A tryptophan on a strand of Protein yippee-like marked the site for this 88-residue minibinder. Around it lay a pair of loop leucines and a spread of lysines and arginines. All structures and binding outcomes here were computed, and none came from an assay.

Target sequence: MGRLYLDYLEGNNIFTCTTCQVHLTSYNELISKAFKGRHGKAYLFNSVINITCGPIEERILLSGKHQVSDILCKKCHTVLGWKYDRAFEESQKYKEGKFILEKAQLKKQHWTY

Starting binder: NEARRIIRYYRRQIRRYERKIRRIERRQFRRFLRVVRREGLNYGPREIRRNFAYYSADDDLEMKQAVDELDEAEDELEEFEAYVEQNQ

Predicted structure:
């Protein structure tokens, strides 16, 4: 098992893992706050760092069939949300490659209001 | 005092939005169970809970609007509480 390598984001408005404080993403990557996750509110992001992906699984969602994978914090292994790996409906293709993070798992760092 | 009144107002609004979201979820759950039956999916209780979590987190305009309203109210309260702390 090699050393754990973590990346760091620069600047303000960083979202971190609430459990272990590793950097996950930034406000600049936020696509939408208008999502619900498994445990309340969730945010859709274009890009996330310091995560690992679980197995891709096929699931029936309100908007149709998708392939999704859970995403976990690379350091503390907390389940943070999921990645949309594939959308079978054309209207849902905009989500492919994007990430849902549960708001409850996020902490704000260097936030400017 | 006025700061506490404002905080209580925001907390009441947050609770109202939370209740709205729960009502929408109940409707979605009934719909989900119909989908499970229609597709012949032989789900037990654990599979129902797990798969409904993903189902309910998707493309429902009413839910998206309610979640956005709740998030906005929570952000406003958070900003106000930070302001109060800085000005004590």

At the start, binder Tyr54 in helix 2 and Ala57 in the following loop rested against that tryptophan, the target's Trp82, while acidic residues along helix 3 paired with target lysines. Each design was built on, and compared with, the best one so far: the reference.

When we introduced Asp71Ala and Glu78Arg into helix 3, we saw looser predicted binding. Ala71 gave up salt bridges to target Lys33 and Lys103 and a hydrogen bond to Tyr43. Arg78 put a positive charge beside target Lys108, formerly the glutamate's partner. Either change could have hurt on such a basic surface.

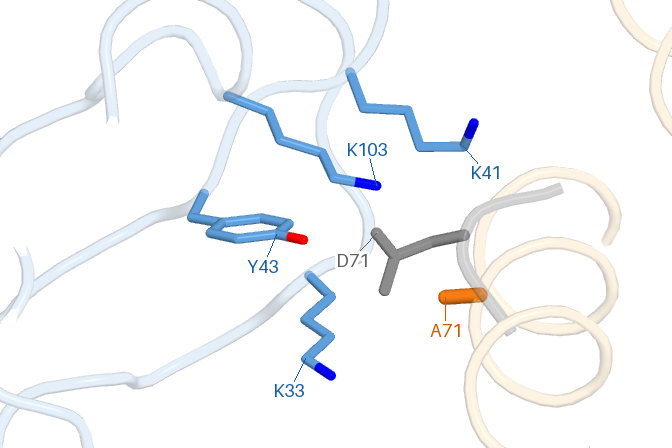
Asp71Ala beside target Lys33, Tyr43 and Lys103, with the old side chain gray, the new one orange and target residues blue. Dashes in these pictures mark polar contacts in a single prediction; the text goes by what most predictions agree on, which may be fewer bonds.

In our computational screen, Arg50Lys in helix 2 was predicted to leave binding about unchanged. The lysine lost a salt bridge to target Glu57 and stayed near the like-charged Arg59, suggesting that this bridge contributed little.

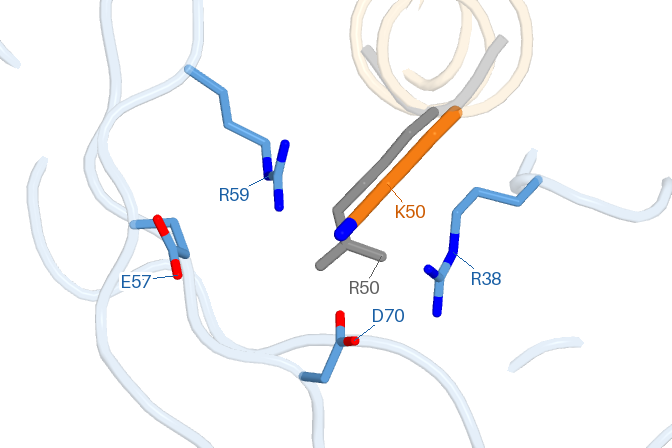
Arg50Lys among target Arg38, Glu57, Arg59 and Asp70.

The loop variant with Asp58Leu and Asp59Ser was one to drop, with weaker modelled binding. Leu58 exchanged hydrogen bonds to target Ser63 and a salt bridge to Lys95 for contact with Ala34 and Phe35. Ser59 lost the hydrogen bond to target Gln92. The new packing apparently could not replace those polar links.

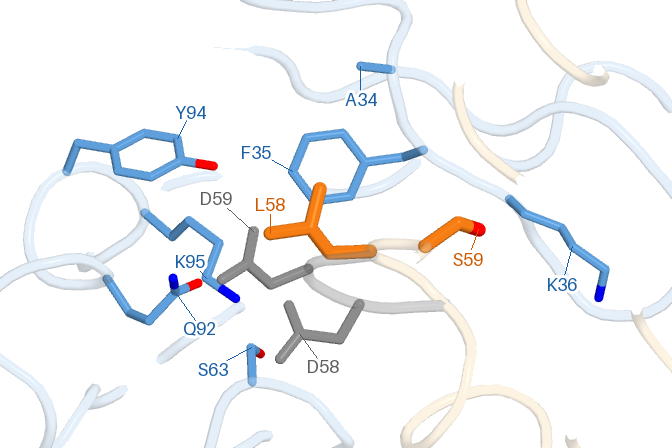
Asp58Leu and Asp59Ser with target Ala34, Phe35, Ser63, Gln92 and Lys95.

Asp71Asn in helix 3 made the binder a better predicted partner, and this design became the reference. In place of the aspartate's salt bridges and its bond to target Tyr43, the asparagine lay against target Lys33 and Lys41, hydrogen bonding to the backbone of the first and to the second as well. An amide can both donate and accept hydrogen bonds, which may have suited this spot better than a charge.

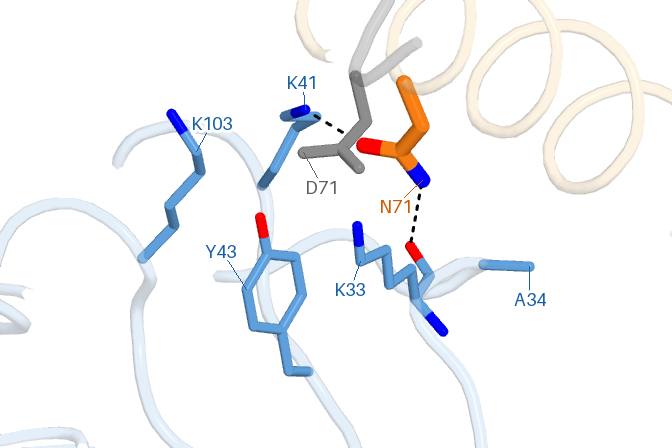
Asp71Asn beside target Lys33, Lys41, Tyr43 and Lys103.

When we introduced Leu70Ser next door, computed binding tightened, and the edit was carried forward. The leucine had leaned on target Lys41, whereas the serine hydrogen bonded to it. A small hydroxyl was plausibly the better neighbor for that lysine.

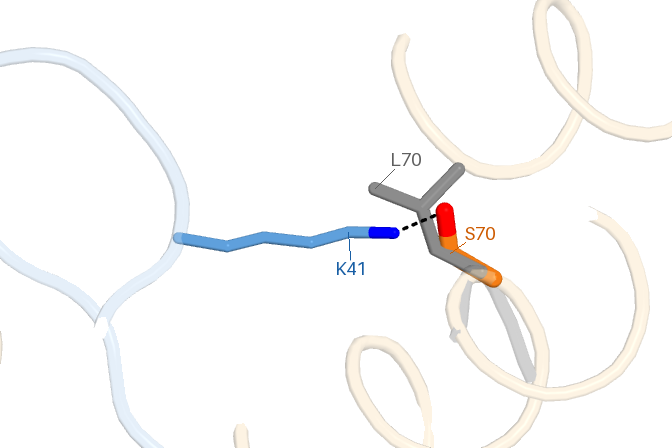
Leu70Ser next to target Lys41.

Phe32Val in helix 1 with Asp59Glu in the loop was predicted to weaken binding. Position 32 went from grazing target Ile60 to touching Leu62. Glu59 kept a hydrogen bond to target Gln92, lost one to Tyr94, and reached Ser63 and Lys95. Meanwhile, binder Tyr55 and Ala57 slipped off target Leu61 and Trp82, losses that may have outweighed the gains.

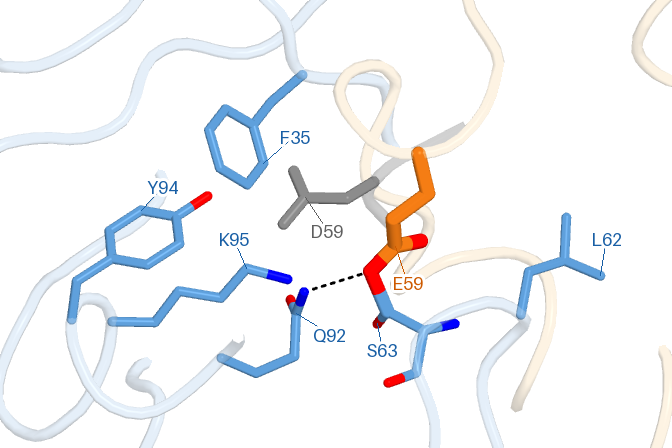
Asp59Glu with target Ser63, Gln92, Tyr94 and Lys95.

The Val35Leu variant brought no predicted gain or loss. The longer helix 1 side chain settled against target Ile60, which valine had only brushed, but this extra contact seemed to matter little.

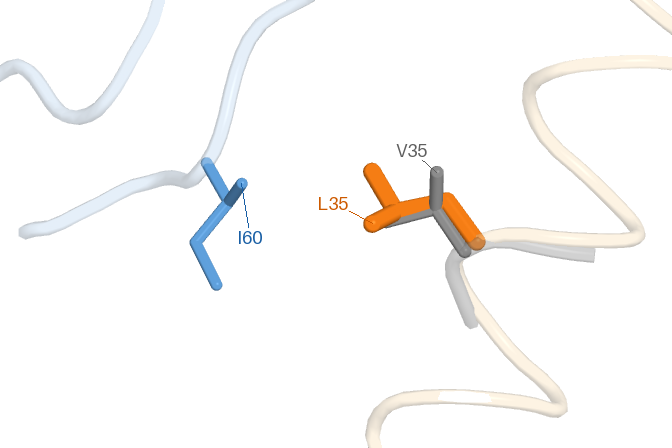
Val35Leu next to target Ile60.

Val67Asp in helix 3 made modelled binding far worse. Valine had sat against target Ala34 and Lys41. Aspartate kept the first contact, lost the second and formed a salt bridge with target Lys36. Taking a carboxylate out of water and into a nonpolar contact probably cost more than the bridge returned.

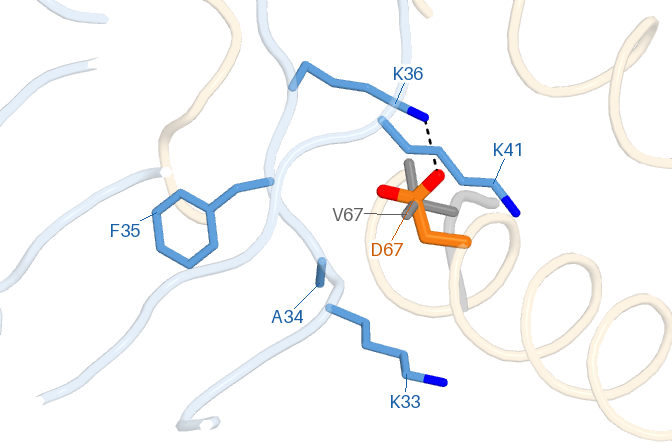
Val67Asp among target Ala34, Phe35, Lys36 and Lys41.

With Asp59Trp and Val67Leu introduced together, we saw tighter predicted binding, and both entered the reference. Leu67 kept valine's contacts and added target Phe35. Trp59 gave up hydrogen bonds to target Gln92 and Tyr94 and only skimmed the surface. Fuller hydrophobic packing at 67 was a plausible explanation, though neither edit was tested alone.

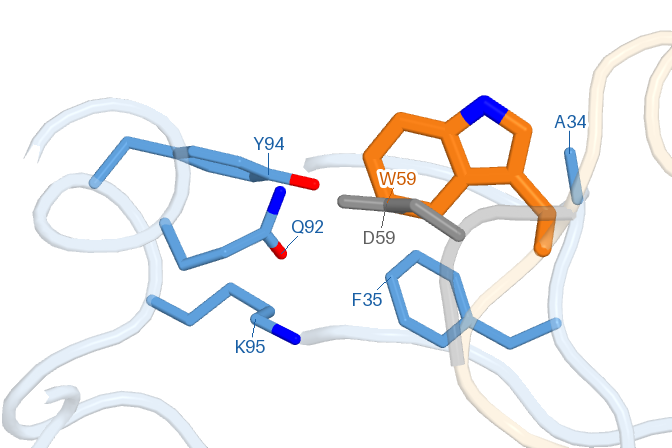
Asp59Trp with target Ala34, Phe35, Gln92 and Tyr94.

In the screen, Gln28Ile in helix 1 was predicted to strengthen binding, and it too was kept. Glutamine had lightly touched target Lys36 and Leu62, and isoleucine merely grazed Leu62. Binder Ser56 and Asp58 also lost hydrogen bonds, so the contacts did not explain the gain.

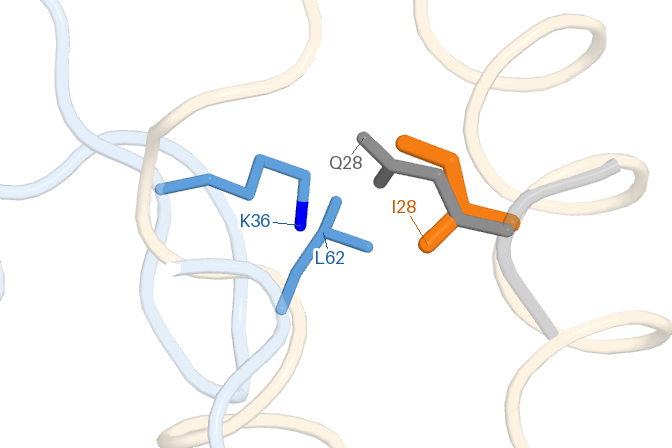
Gln28Ile near target Lys36 and Leu62.

The Ile21Phe variant came out about level in predicted binding, leaving the reference in place. This helix 1 position went from glancing contact with target Lys36 to resting on Lys36 and Gly40. Covering more surface there brought no evident benefit.

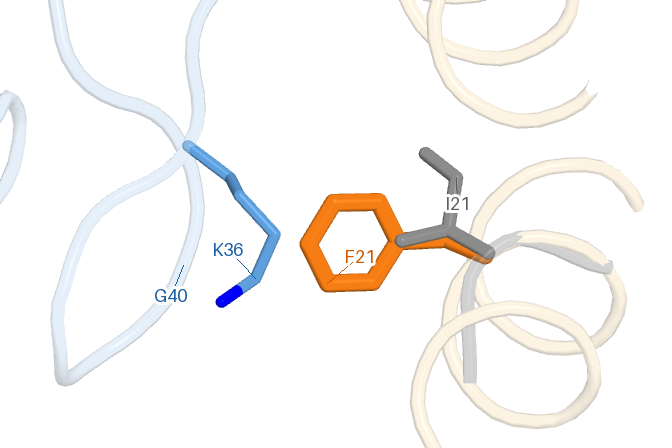
Ile21Phe beside target Lys36 and Gly40.

Leu41Ala, in the loop after helix 1, made the binder a poorer predicted partner. Both side chains scarcely reached target Ile60, but binder Tyr54 lost its packing against target Arg59 and Val68, and Tyr55 left target Leu61. The leucine may have helped indirectly, by holding helix 2 in position.

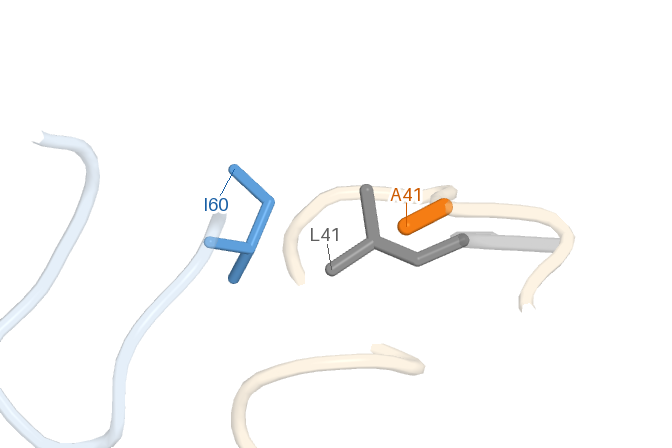
Leu41Ala near target Ile60, with the old binder laid onto the new pose.

When we put Ser56Asp at the end of helix 2, computed binding became much looser. Serine had only brushed target Lys36, while aspartate engaged Phe35, Ser63 and Lys95. However, the backbone hydrogen bonds from binder Tyr55 to target Leu62 and from binder Ala57 to target Lys36 disappeared. The new contacts seemed to come at the expense of the main chain's fit.

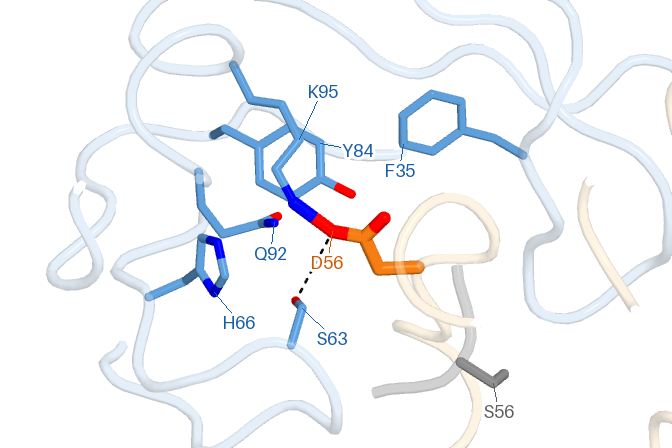
Ser56Asp with target Phe35, Ser63 and Lys95, the old binder overlaid on the new pose.

Trp59Asn with Glu79Ile was predicted to leave binding much as it was. In the reference, Trp59 lay against target Leu62, Ser63 and Gln92, and asparagine retained only Ser63. Position 79 in helix 3 stayed at the fringe of target Tyr113. Unless the edits offset each other, the large ring was dispensable.

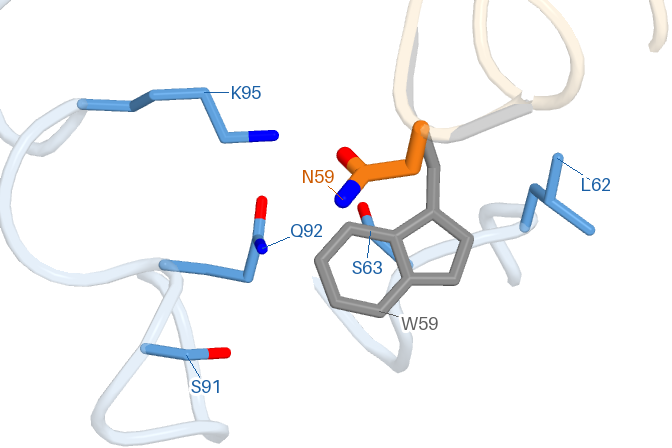
Trp59Asn beside target Leu62, Ser63 and Gln92.

The Gln86Ala variant offered neither gain nor loss in the model. Neither side chain made lasting contact with the target from this far end of helix 3.

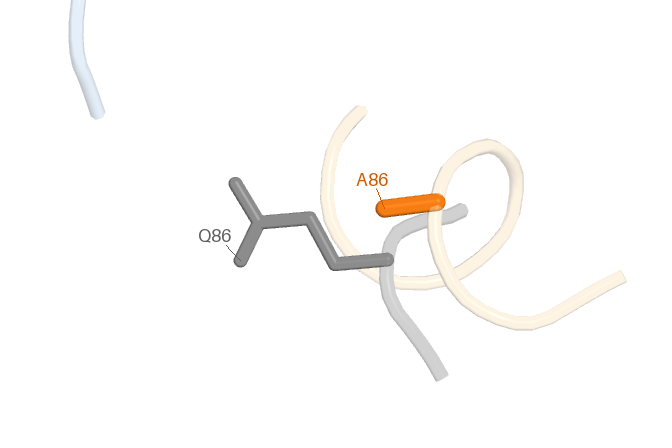
Gln86Ala, with no target residue close enough to draw.

Ala57Tyr in the loop made predicted binding far worse. Alanine had nestled against target Trp82 and made a backbone hydrogen bond with Lys36. Tyrosine lost both interactions and simply leaned on that lysine. Binder Tyr55 also lost its backbone bond, and Asp58 its salt bridge to target Lys95. The ring was probably too large for the space.

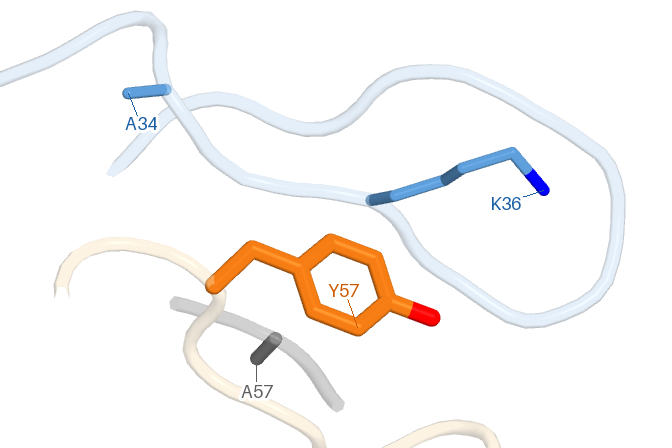
Ala57Tyr near target Ala34 and Lys36, with the old binder laid onto the new pose.

On introducing Ser56Trp, we saw much looser modelled binding. The tryptophan reached target Ala34, Phe35 and Tyr94, well beyond serine's light touch, yet binder Tyr55 and Ala57 lost their backbone hydrogen bonds. Aspartate had broken the same bonds, suggesting that this position needed to stay small.

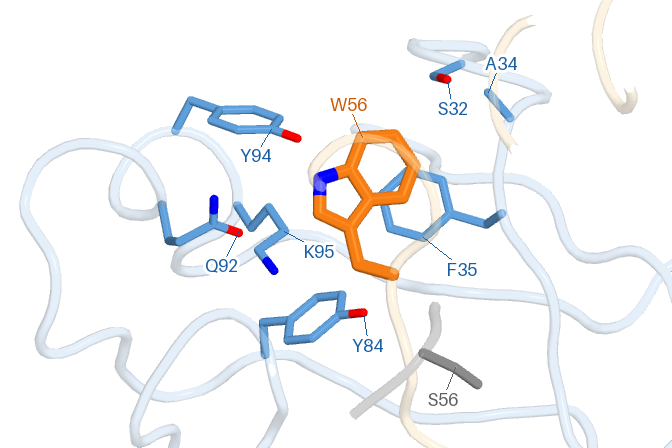
Ser56Trp with target Ala34, Phe35 and Tyr94, the old binder overlaid on the new pose.

Asp68Val with Asn71Trp, both in helix 3, was predicted to weaken binding. Val68 made closer contact with target Ala34. Trp71 lay against target Lys33 and Tyr43 but forfeited the asparagine's hydrogen bonds. That loss fitted a preference for an amide at 71, although the two edits were not separated.

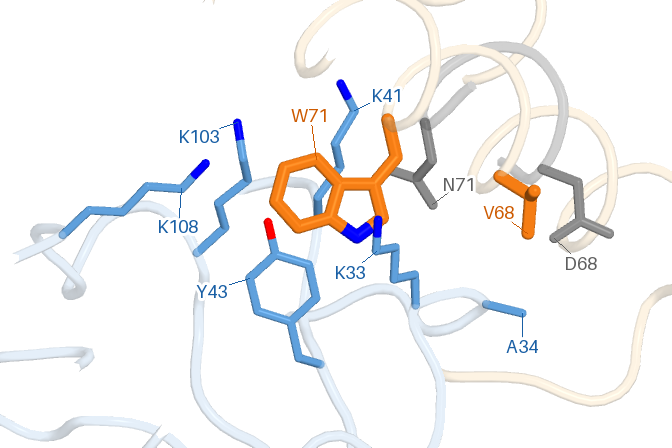
Asn71Trp and Asp68Val among target Lys33, Ala34, Lys41 and Tyr43.

The Ala53Glu variant in helix 2 was one to drop, with far weaker predicted binding. Alanine had fitted against target Arg38 and Trp82. Glutamate formed a salt bridge with the arginine but lost the tryptophan, while binder Asn51 lost its hydrogen bond to target Arg59 and Tyr55 came off target Leu61. A long, charged side chain likely disturbed a close fit.

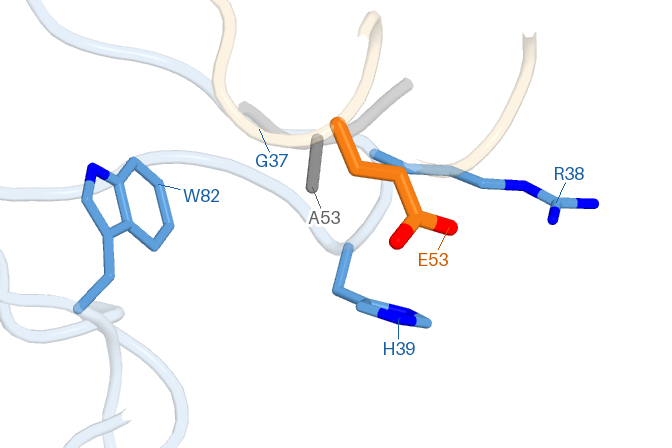
Ala53Glu beside target Gly37, Arg38, His39 and Trp82.

The best design overall carried Gln28Ile, Asp59Trp, Val67Leu, Leu70Ser and Asp71Asn. It was predicted to bind far better than the start, and its interface was modelled with confidence.

Final binder: NEARRIIRYYRRQIRRYERKIRRIERRIFRRFLRVVRREGLNYGPREIRRNFAYYSADWDLEMKQALDESNEAEDELEEFEAYVEQNQ

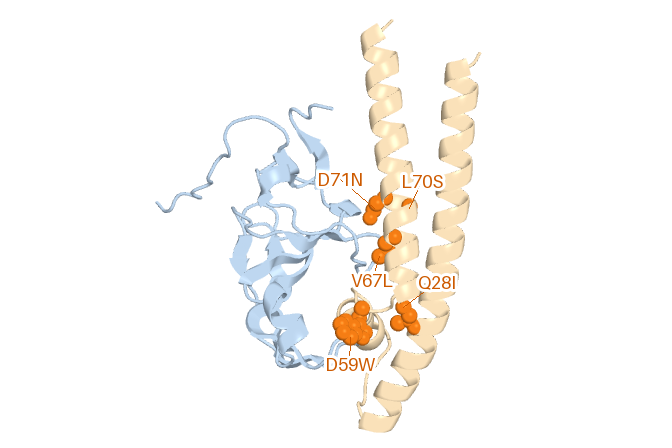
The final complex, with the target pale blue, the binder pale orange and side chains that differ from the start as orange spheres.

The predictions favored a binder whose second helix and following loop lay close against the target. Binder Tyr54 covered target Arg59, Leu61, Val68 and Trp82 and hydrogen bonded to Asp70, while binder Tyr55 covered the two loop leucines. Small residues did best at binder positions 53, 56 and 57, apparently leaving room for that packing and for backbone hydrogen bonds to target Lys36 and Leu62. Binder Asp58 added a salt bridge to target Lys95.

Along helix 3, the predictions favored an aliphatic side chain at 67 and neutral hydrogen bonders, serine and asparagine, at 70 and 71. Binder Glu74, Asp75 and Glu78 remained paired with target lysines. Isoleucine at 28 and leucine at 41 were also preferred, despite little direct contact. The changes to avoid were bulk at 56 or 57 and acids at 53, 56 or 67. Each of those acids gained a salt bridge to this basic target, and each was still predicted to bind far worse.